Side-chain replacements in a minibinder against a bacterial antibiotic biosynthesis monooxygenase

The target, a bacterial antibiotic biosynthesis monooxygenase or one domain of it, has the sequence: MIGCGLLIRVHARPGREHDVEGFLREGCALVEDEVGTAAWIALRVNCTTFGAFVAFAAEEDRRAHLMGRLTTALLDRSDELFVRPPTIERVDVLGAKLPEAGKRLSHLGDLGY

The starting binder, a helical protein of 63 residues, has the sequence: SYPRQLLQAMQEAIMRMDEAPNEELLEALMAAHRLRRRAESEEDPPSDEEAEAMYQEFKRRFQ

Co-folded model of the target and the binder:
């Protein structure tokens, strides 16, 4: 069950808009190992403003994400990609409707891969 | 391997990050990541003196 999340907003430097989009599109690979990250939703708000919503069941899962590979890469590339530092905010999740990703993973495990 | 003082600083930085309000979250997060990255450098690992200095600077900045 989703209980908490992160709202992330970034503003691309002129000429880096494509790179920011690419970074966010590739972000799924960096978060794939994070067992506690229930959803990663990358967003383009307009041609220069991008973001993400990240969802977790518990606060310790959110802390792990904040110390994880994607957050590391975001911070490491911040001066290169963004006109100002990212906005990162903890949020409470008041409700969610998401696909049952664990059910599909369970079906793959049942097949014995 | 990295000095024990830097590991302690990283643990305290993560605790500080957990306690930071949203308006301070980015700064606390960057501090925690800076400590971890320095601690995990294989090509230029910190000395015990540098690790202690980083720990004291972190404590002073975020107390």
């Amino acid at each position: 069950m989703i209980g908490c999340g992160l709202l992330i907003r970034v503003h691309a430097r002129p000429g880096r808009e494509h790179d920011v989009e690419g970074f966010l599109r590739e972000g799924c690979a960096l978060v794939e190992d994070e067992v506690g990250t229930a959803a990663w939703i990358a967003l383009r708000v307009n041609c220069t403003t991008f973001g993400a919503f990240v969802a977790f069941a518990a606060e310790e899962d959110r802390r792990a994400h904040l110390m994880g590979r994607l957050t590391t890469a975001l911070l490491d590339r911040s001066d290169e990609l963004f006109v100002r530092p990212p906005t990162i905010e903890r949020v409470d999740v008041l409700g969610a409707k998401l696909p049952e990703a664990g059910k599909r993973l369970s079906h793959l495990g049942d097949l014995g891969y | 391997s990295y000095p024990r003082q830097l590991l302690q600083a990283m643990q305290e930085a993560i605790m500080r990050m957990d306690e930071a309000p949203n308006e301070e979250l980015l700064e606390a997060l960057m501090a925690a990541h800076r400590l971890r990255r320095r601690a995990e450098s294989e090509e230029d690992p910190p000395s015990d003196e540098e690790a202690e200095a980083m720990y004291q600077e972190f404590k002073r900045r975020f107390q």

The target site combines helical residues (Glu59, Arg63, Leu66, Met67, Thr72, Leu75 and Asp76) with a loop (Pro85 and Pro86) and a strand (Ile88, Glu89 and Arg90). The binder meets it with its first two helices and the loop between them. Every structure and binding outcome here comes from prediction, not measurement. Each mutant is made from, and compared with, the best design so far, called the incumbent.

The sequence containing Gln8 to Arg is predicted to bind the target with about the same tightness. Neither side chain keeps a lasting contact with the target from this position in the first helix, so the added charge has no evident partner. The starting design remains the incumbent.

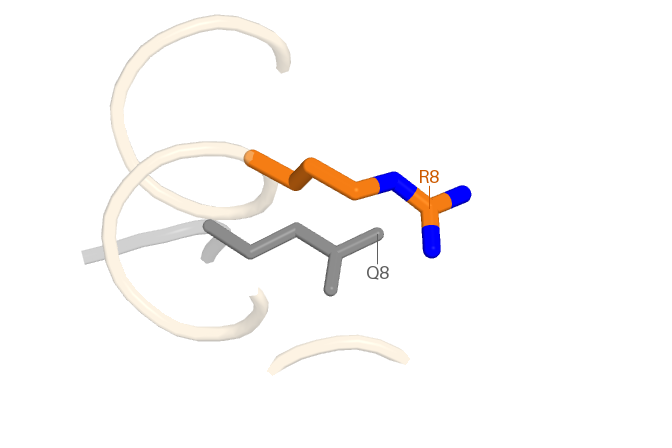
Gln8 to Arg, with the old side chain gray and the new one orange; target residues, blue in close-ups, are here too distant to be drawn. In every panel, a dashed line is a polar contact in that particular model; the discussion ignores those that don't recur across predictions.

With Leu29 to Phe, the modelled binder may well bind the target far less avidly. Leu29, in the second helix, nestles against the target's Leu66, Thr71 and Leu75. The mutant cannot be placed on the target reliably, so its contacts are unknown, but a rigid aromatic ring is plausibly too bulky for a space that suits leucine. Leu29 stays.

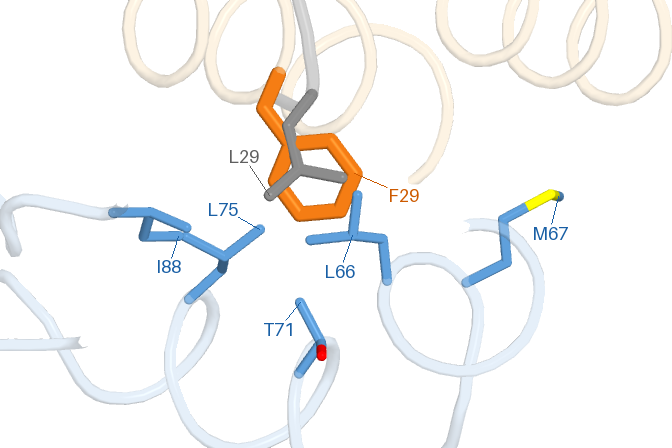
Leu29 to Phe, with target residues Leu66, Met67, Thr71, Leu75 and Ile88.

For Ile14 to Val, the model expects binding to hold. Ile14, in the first helix, rests against the target's Arg63 and Met67, whereas valine, one carbon smaller, reaches only Arg63. The contact with Met67 from this position seems dispensable, but with nothing gained the incumbent stands.

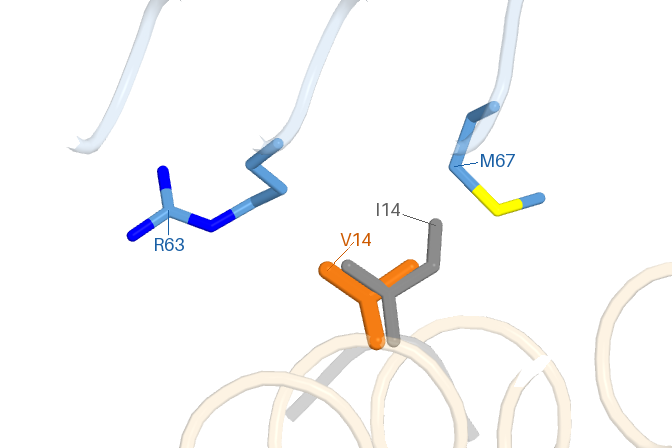
Ile14 to Val, with target residues Arg63 and Met67.

In terms of predicted binding, Arg36 to Val together with Arg37 to Tyr is a large step backward from the incumbent. From the second helix, Arg36 lies along the target's Met67 and hydrogen-bonds to its backbone and to Thr72, while Arg37 forms a salt bridge with the target's Asp76. The mutant has no trustworthy bound arrangement. Losing these polar links is a likely cause, although the blame cannot be divided between the replacements. Both arginines stay.

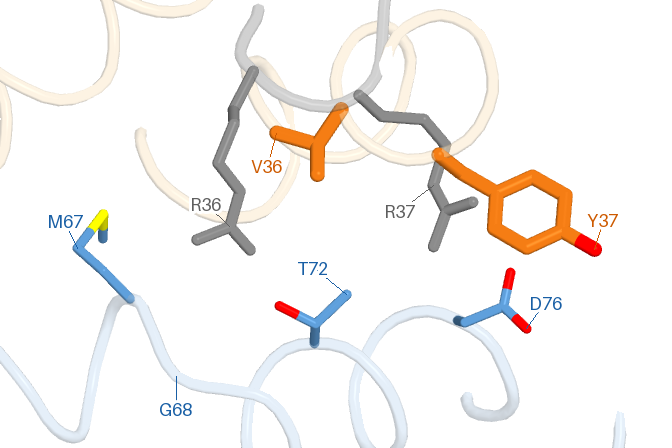
Arg36 to Val and Arg37 to Tyr, with target residues Met67, Gly68, Thr72 and Asp76.

Pro21 to Ser is predicted to render the binder more potent at binding the target. Pro21, in the loop before the second helix, has no persistent target contact, but the backbone of Ser21 hydrogen-bonds to the target's Arg90. Proline restricts the backbone and lacks an amide hydrogen, so serine may let the loop settle more favorably.

The effects spread. The binder's Gln11 and Met15 gain contact with the target's Met67 and Arg63, respectively, while its Met17 leaves the target's Leu66 and Met67. The binder's Asp18 stops nestling against Arg63 and nears the target's Glu59. The Ser21 mutant becomes the incumbent.

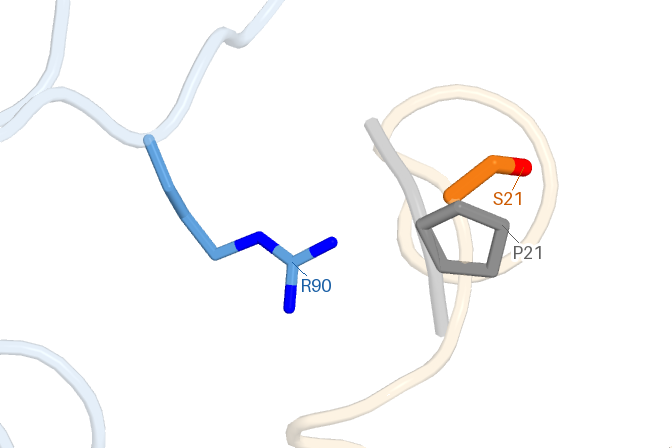
Pro21 to Ser, with target residue Arg90.

The sequence containing Asn22 to Glu is predicted to bind much more loosely. Asn22, at the start of the second helix, touches the target's Glu89 and hydrogen-bonds to both the backbone and the side chain of Arg90. Glutamate lies against Ile88 and Glu89 but makes neither bond, and the bond from the binder's Ser21 also disappears. Although its charge complements arginine, glutamate is probably too long for this geometry. It is discarded.

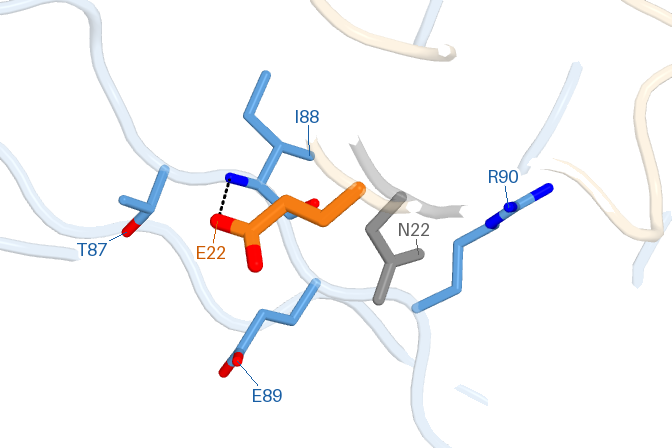
Asn22 to Glu, with target residues Thr87, Ile88, Glu89 and Arg90.

With Met15 to Ala, the modelled binder may well bind much as before. Met15, in the first helix, leans on the target's Arg63, which alanine only grazes. The methionine side chain thus appears to contribute little despite being in the interface. The incumbent is unchanged.

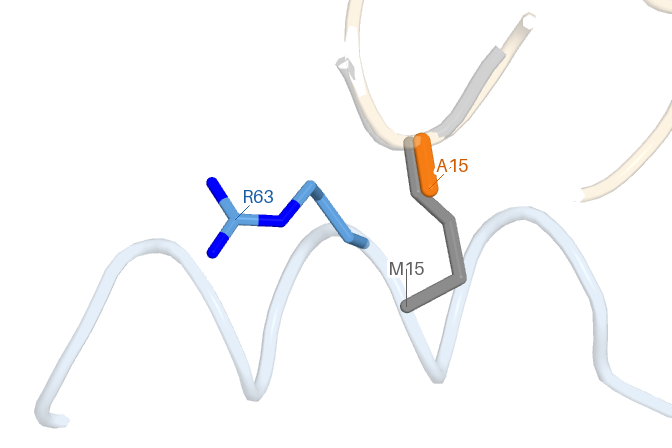
Met15 to Ala, with target residue Arg63.

For Ser21 to Pro combined with Asp44 to Asn, the model expects binding to fall. Proline gives up the backbone hydrogen bond to the target's Arg90, and the neighboring Asn22 loses its bond to that arginine's side chain. Some nonpolar contacts of the starting design return, while those of the binder's Gln11 and Met15 go. Loop position 44 has no lasting target contact in either form. Given the earlier result for serine alone, proline is the likelier cause. Neither replacement is kept.

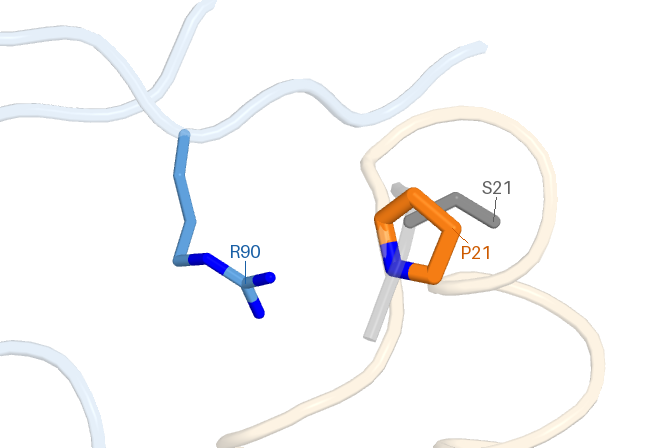
Ser21 to Pro, with target residue Arg90.

In terms of predicted binding, Glu19 to Asp together with Asn22 to Asp is an improvement over the incumbent. Asp22 has nearly the shape of asparagine and preserves the hydrogen bond to the backbone of the target's Arg90, while adding a salt bridge to that residue and a contact with Ile88. The binder's Leu25, Met30 and His33 gain contacts with the target's Ile88, Pro85 and Asp76 backbone, respectively. Loop position 19 does not engage the target steadily before or after, but neither replacement can be credited alone. Both pass into the new incumbent.

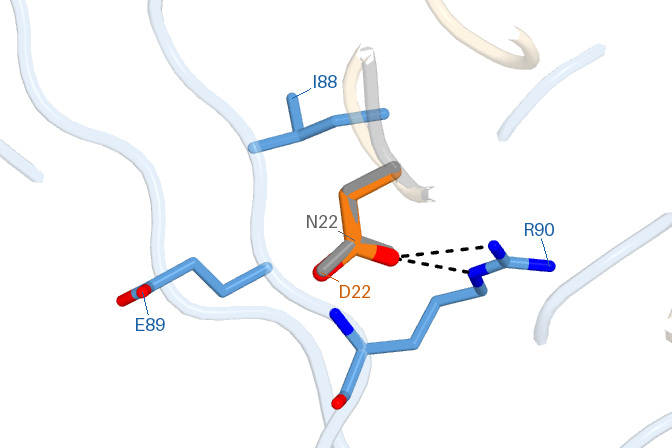
Asn22 to Asp, with target residues Ile88, Glu89 and Arg90.

His33 to Leu is predicted to render the binder less potent. In the incumbent, His33 of the second helix sits against the target's Leu75 and Asp76, hydrogen-bonding to the backbone and side chain of the latter. Leucine touches the same residues but cannot make these bonds, and the binder's Leu25 and Leu26 lose contact with the target's Ile88. A nonpolar group beside a carboxylate is probably a poor exchange, and the mutant is set aside.

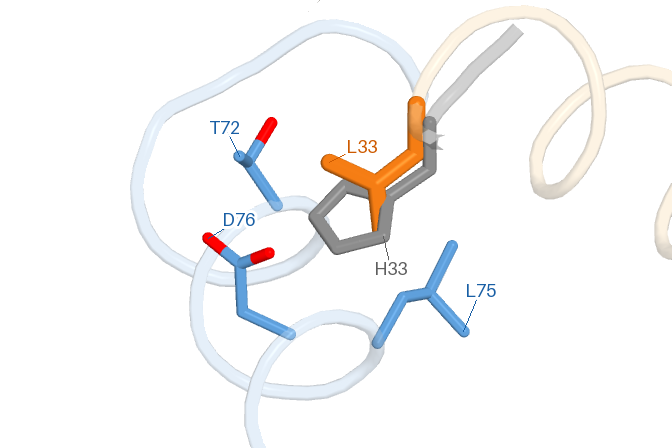
His33 to Leu, with target residues Thr72, Leu75 and Asp76.

The sequence containing Arg37 to Ile is expected to bind more loosely. The salt bridge to the target's Asp76 gives way to a glancing contact from a shorter, uncharged side chain. This single replacement suggests that the charge pair matters in its own right, so Arg37 stays.

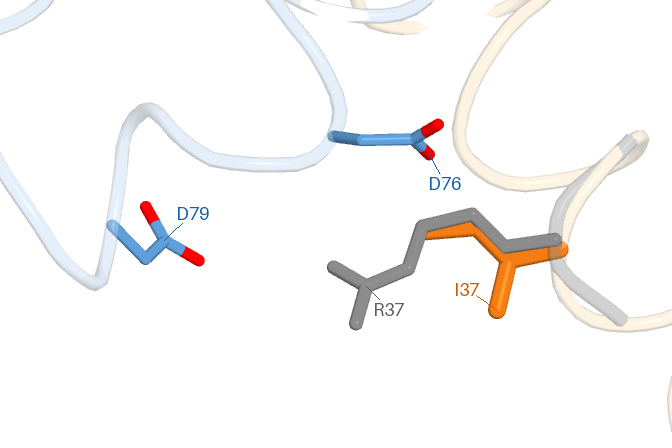
Arg37 to Ile, with target residues Asp76 and Asp79.

With His33 to Phe, the modelled binder may well bind far less avidly. Phenylalanine meets the target's Thr72 and Asp76 but loses Leu75 and the hydrogen bonds. The binder's Leu25 and Met30 also part from the target's Ile88 and Pro85. A ring alone is apparently no substitute for histidine's polar nitrogens, and extra bulk may explain why it fares worse than leucine. The incumbent stands.

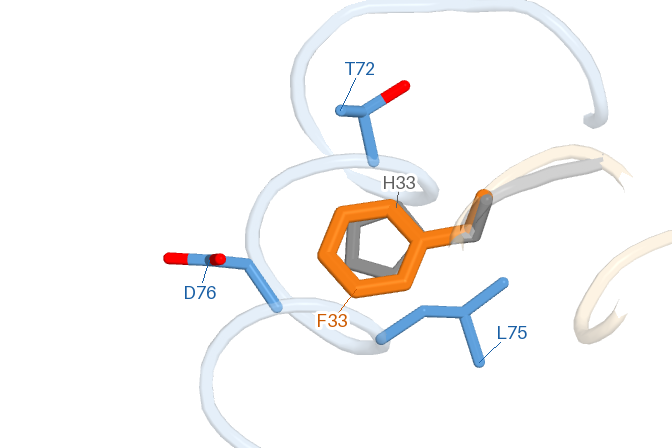
His33 to Phe, with target residues Thr72, Leu75 and Asp76.

For His33 to Asn, the model expects binding to rise. Asparagine retains the contact with the target's Leu75 and the hydrogen bond to the Asp76 side chain, although the bond to its backbone is lost. The binder's Arg37 now also lies closely against Asp76. Taken together, the variants at position 33 suggest that a compact hydrogen-bond donor suits it, perhaps because it leaves room for Arg37. This mutant becomes the incumbent.

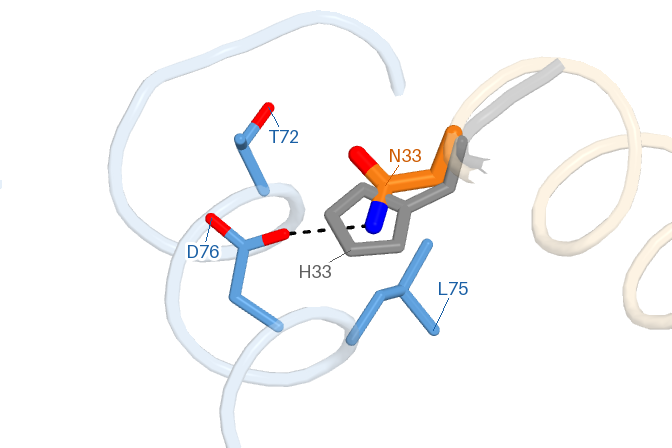
His33 to Asn, with target residues Thr72, Leu75 and Asp76.

In terms of predicted binding, Asp22 to Asn is neither a clear gain nor a clear loss. Asparagine loses contact with the target's Ile88 and trades the salt bridge with Arg90 for a hydrogen bond, but keeps the bond to the Arg90 backbone. Length and hydrogen bonding therefore seem more important here than charge, which cautions against attributing the earlier gain at positions 19 and 22 to the salt bridge. Asp22 is retained.

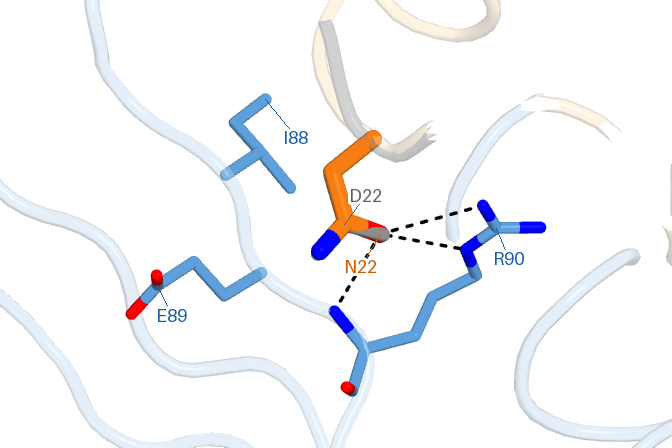
Asp22 to Asn, with target residues Ile88, Glu89 and Arg90.

Met30 to Ile together with Arg36 to Glu is predicted to render the binder less potent. Either residue at position 30, in the second helix, only brushes the target's Leu75 and Pro85. Arg36 by now rests on the target's Thr72 and forms a salt bridge with Asp76, whereas glutamate scarcely reaches Thr72 and cannot pair with another acid. The binder's Leu29 also loses the target's Met67. Charge reversal is the more plausible cause, though it is not tested alone, and both replacements are dropped.

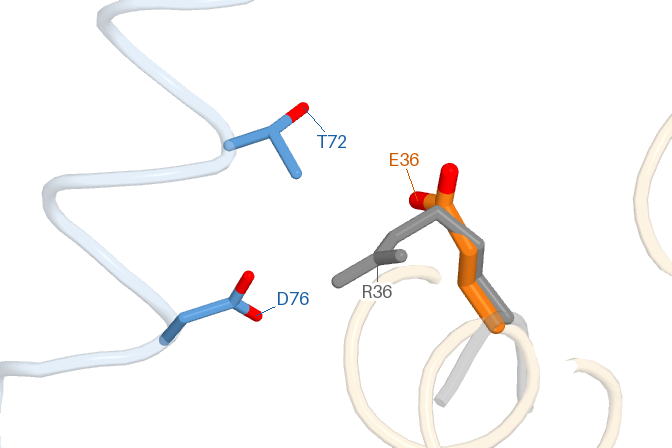
Arg36 to Glu, with target residues Thr72 and Asp76.

The sequence containing Asp18 to His is predicted to bind more loosely. Asp18, in the loop, forms a salt bridge with the target's Arg63 despite lying near the like-charged Glu59. Histidine only skims Arg63, and the binder's Met17 loses its backbone hydrogen bond to the target's Arg90. These losses seem to outweigh any relief from repulsion. Asp18 stays.

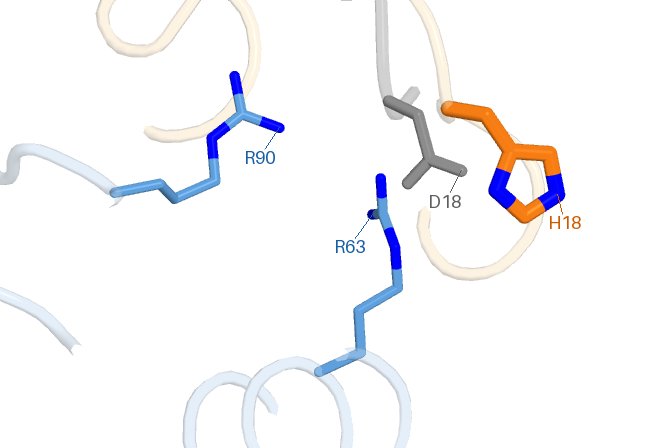
Asp18 to His, with target residues Arg63 and Arg90.

With Gln56 to Glu, the modelled binder may well bind just as before. This position is in the third helix, where neither side chain has a sustained contact with the target. The incumbent keeps Gln56.

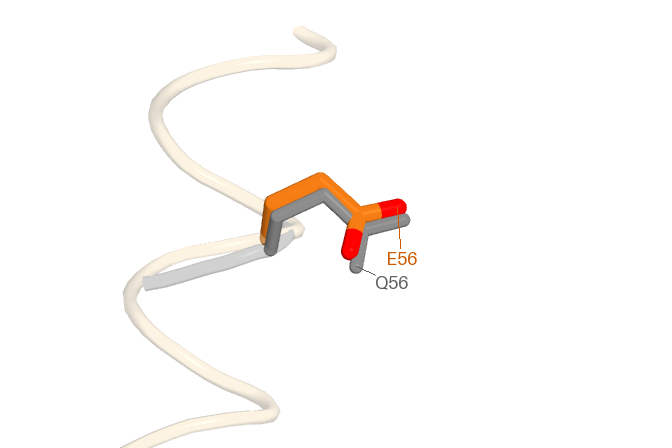
Gln56 to Glu, with no target residue near enough to be drawn.

The best design overall carries Glu19 to Asp, Pro21 to Ser, Asn22 to Asp and His33 to Asn. It is predicted to bind far better than the starting design, and its interface is modelled with confidence. Its sequence is: SYPRQLLQAMQEAIMRMDDASDEELLEALMAANRLRRRAESEEDPPSDEEAEAMYQEFKRRFQ

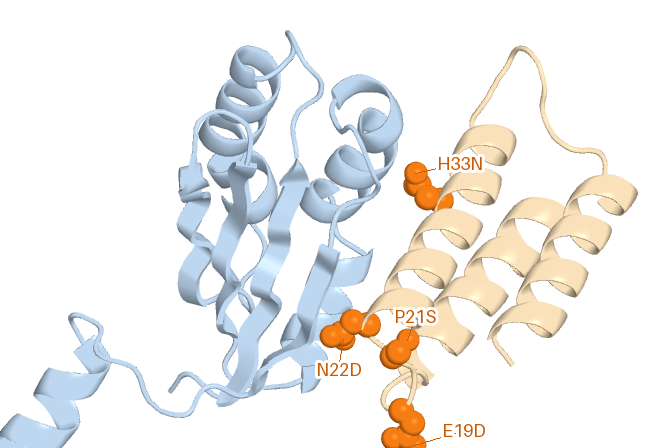
The final complex, with the target pale blue, the binder pale orange and the side chains that differ from the start as orange spheres.

The predictions favor a binder that surrounds a nonpolar center with polar partners for the target's Arg63, Arg90 and Asp76. Arg63 is best met by an acid at binder position 18. Arg90 is held by the backbone of the binder's Met17 and Ala20 and by a short polar side chain, Asp or Asn, at 22, with serine preferred at 21. Asp76 calls for a compact donor such as Asn at 33 and arginine at 37, and probably at 36 too. Between these anchors, the binder's Leu29 covers the target's Leu66 and Met67, and its Leu26 meets the target's Ile88.

The predictions disfavor histidine at binder position 18, proline at 21, the longer glutamate at 22, phenylalanine at 29, nonpolar side chains at 33 and the loss of positive charge facing the target's Asp76. They tolerate the smaller side chains tried at 14 and 15 and the charges added at 8 and 56, but show no benefit from them.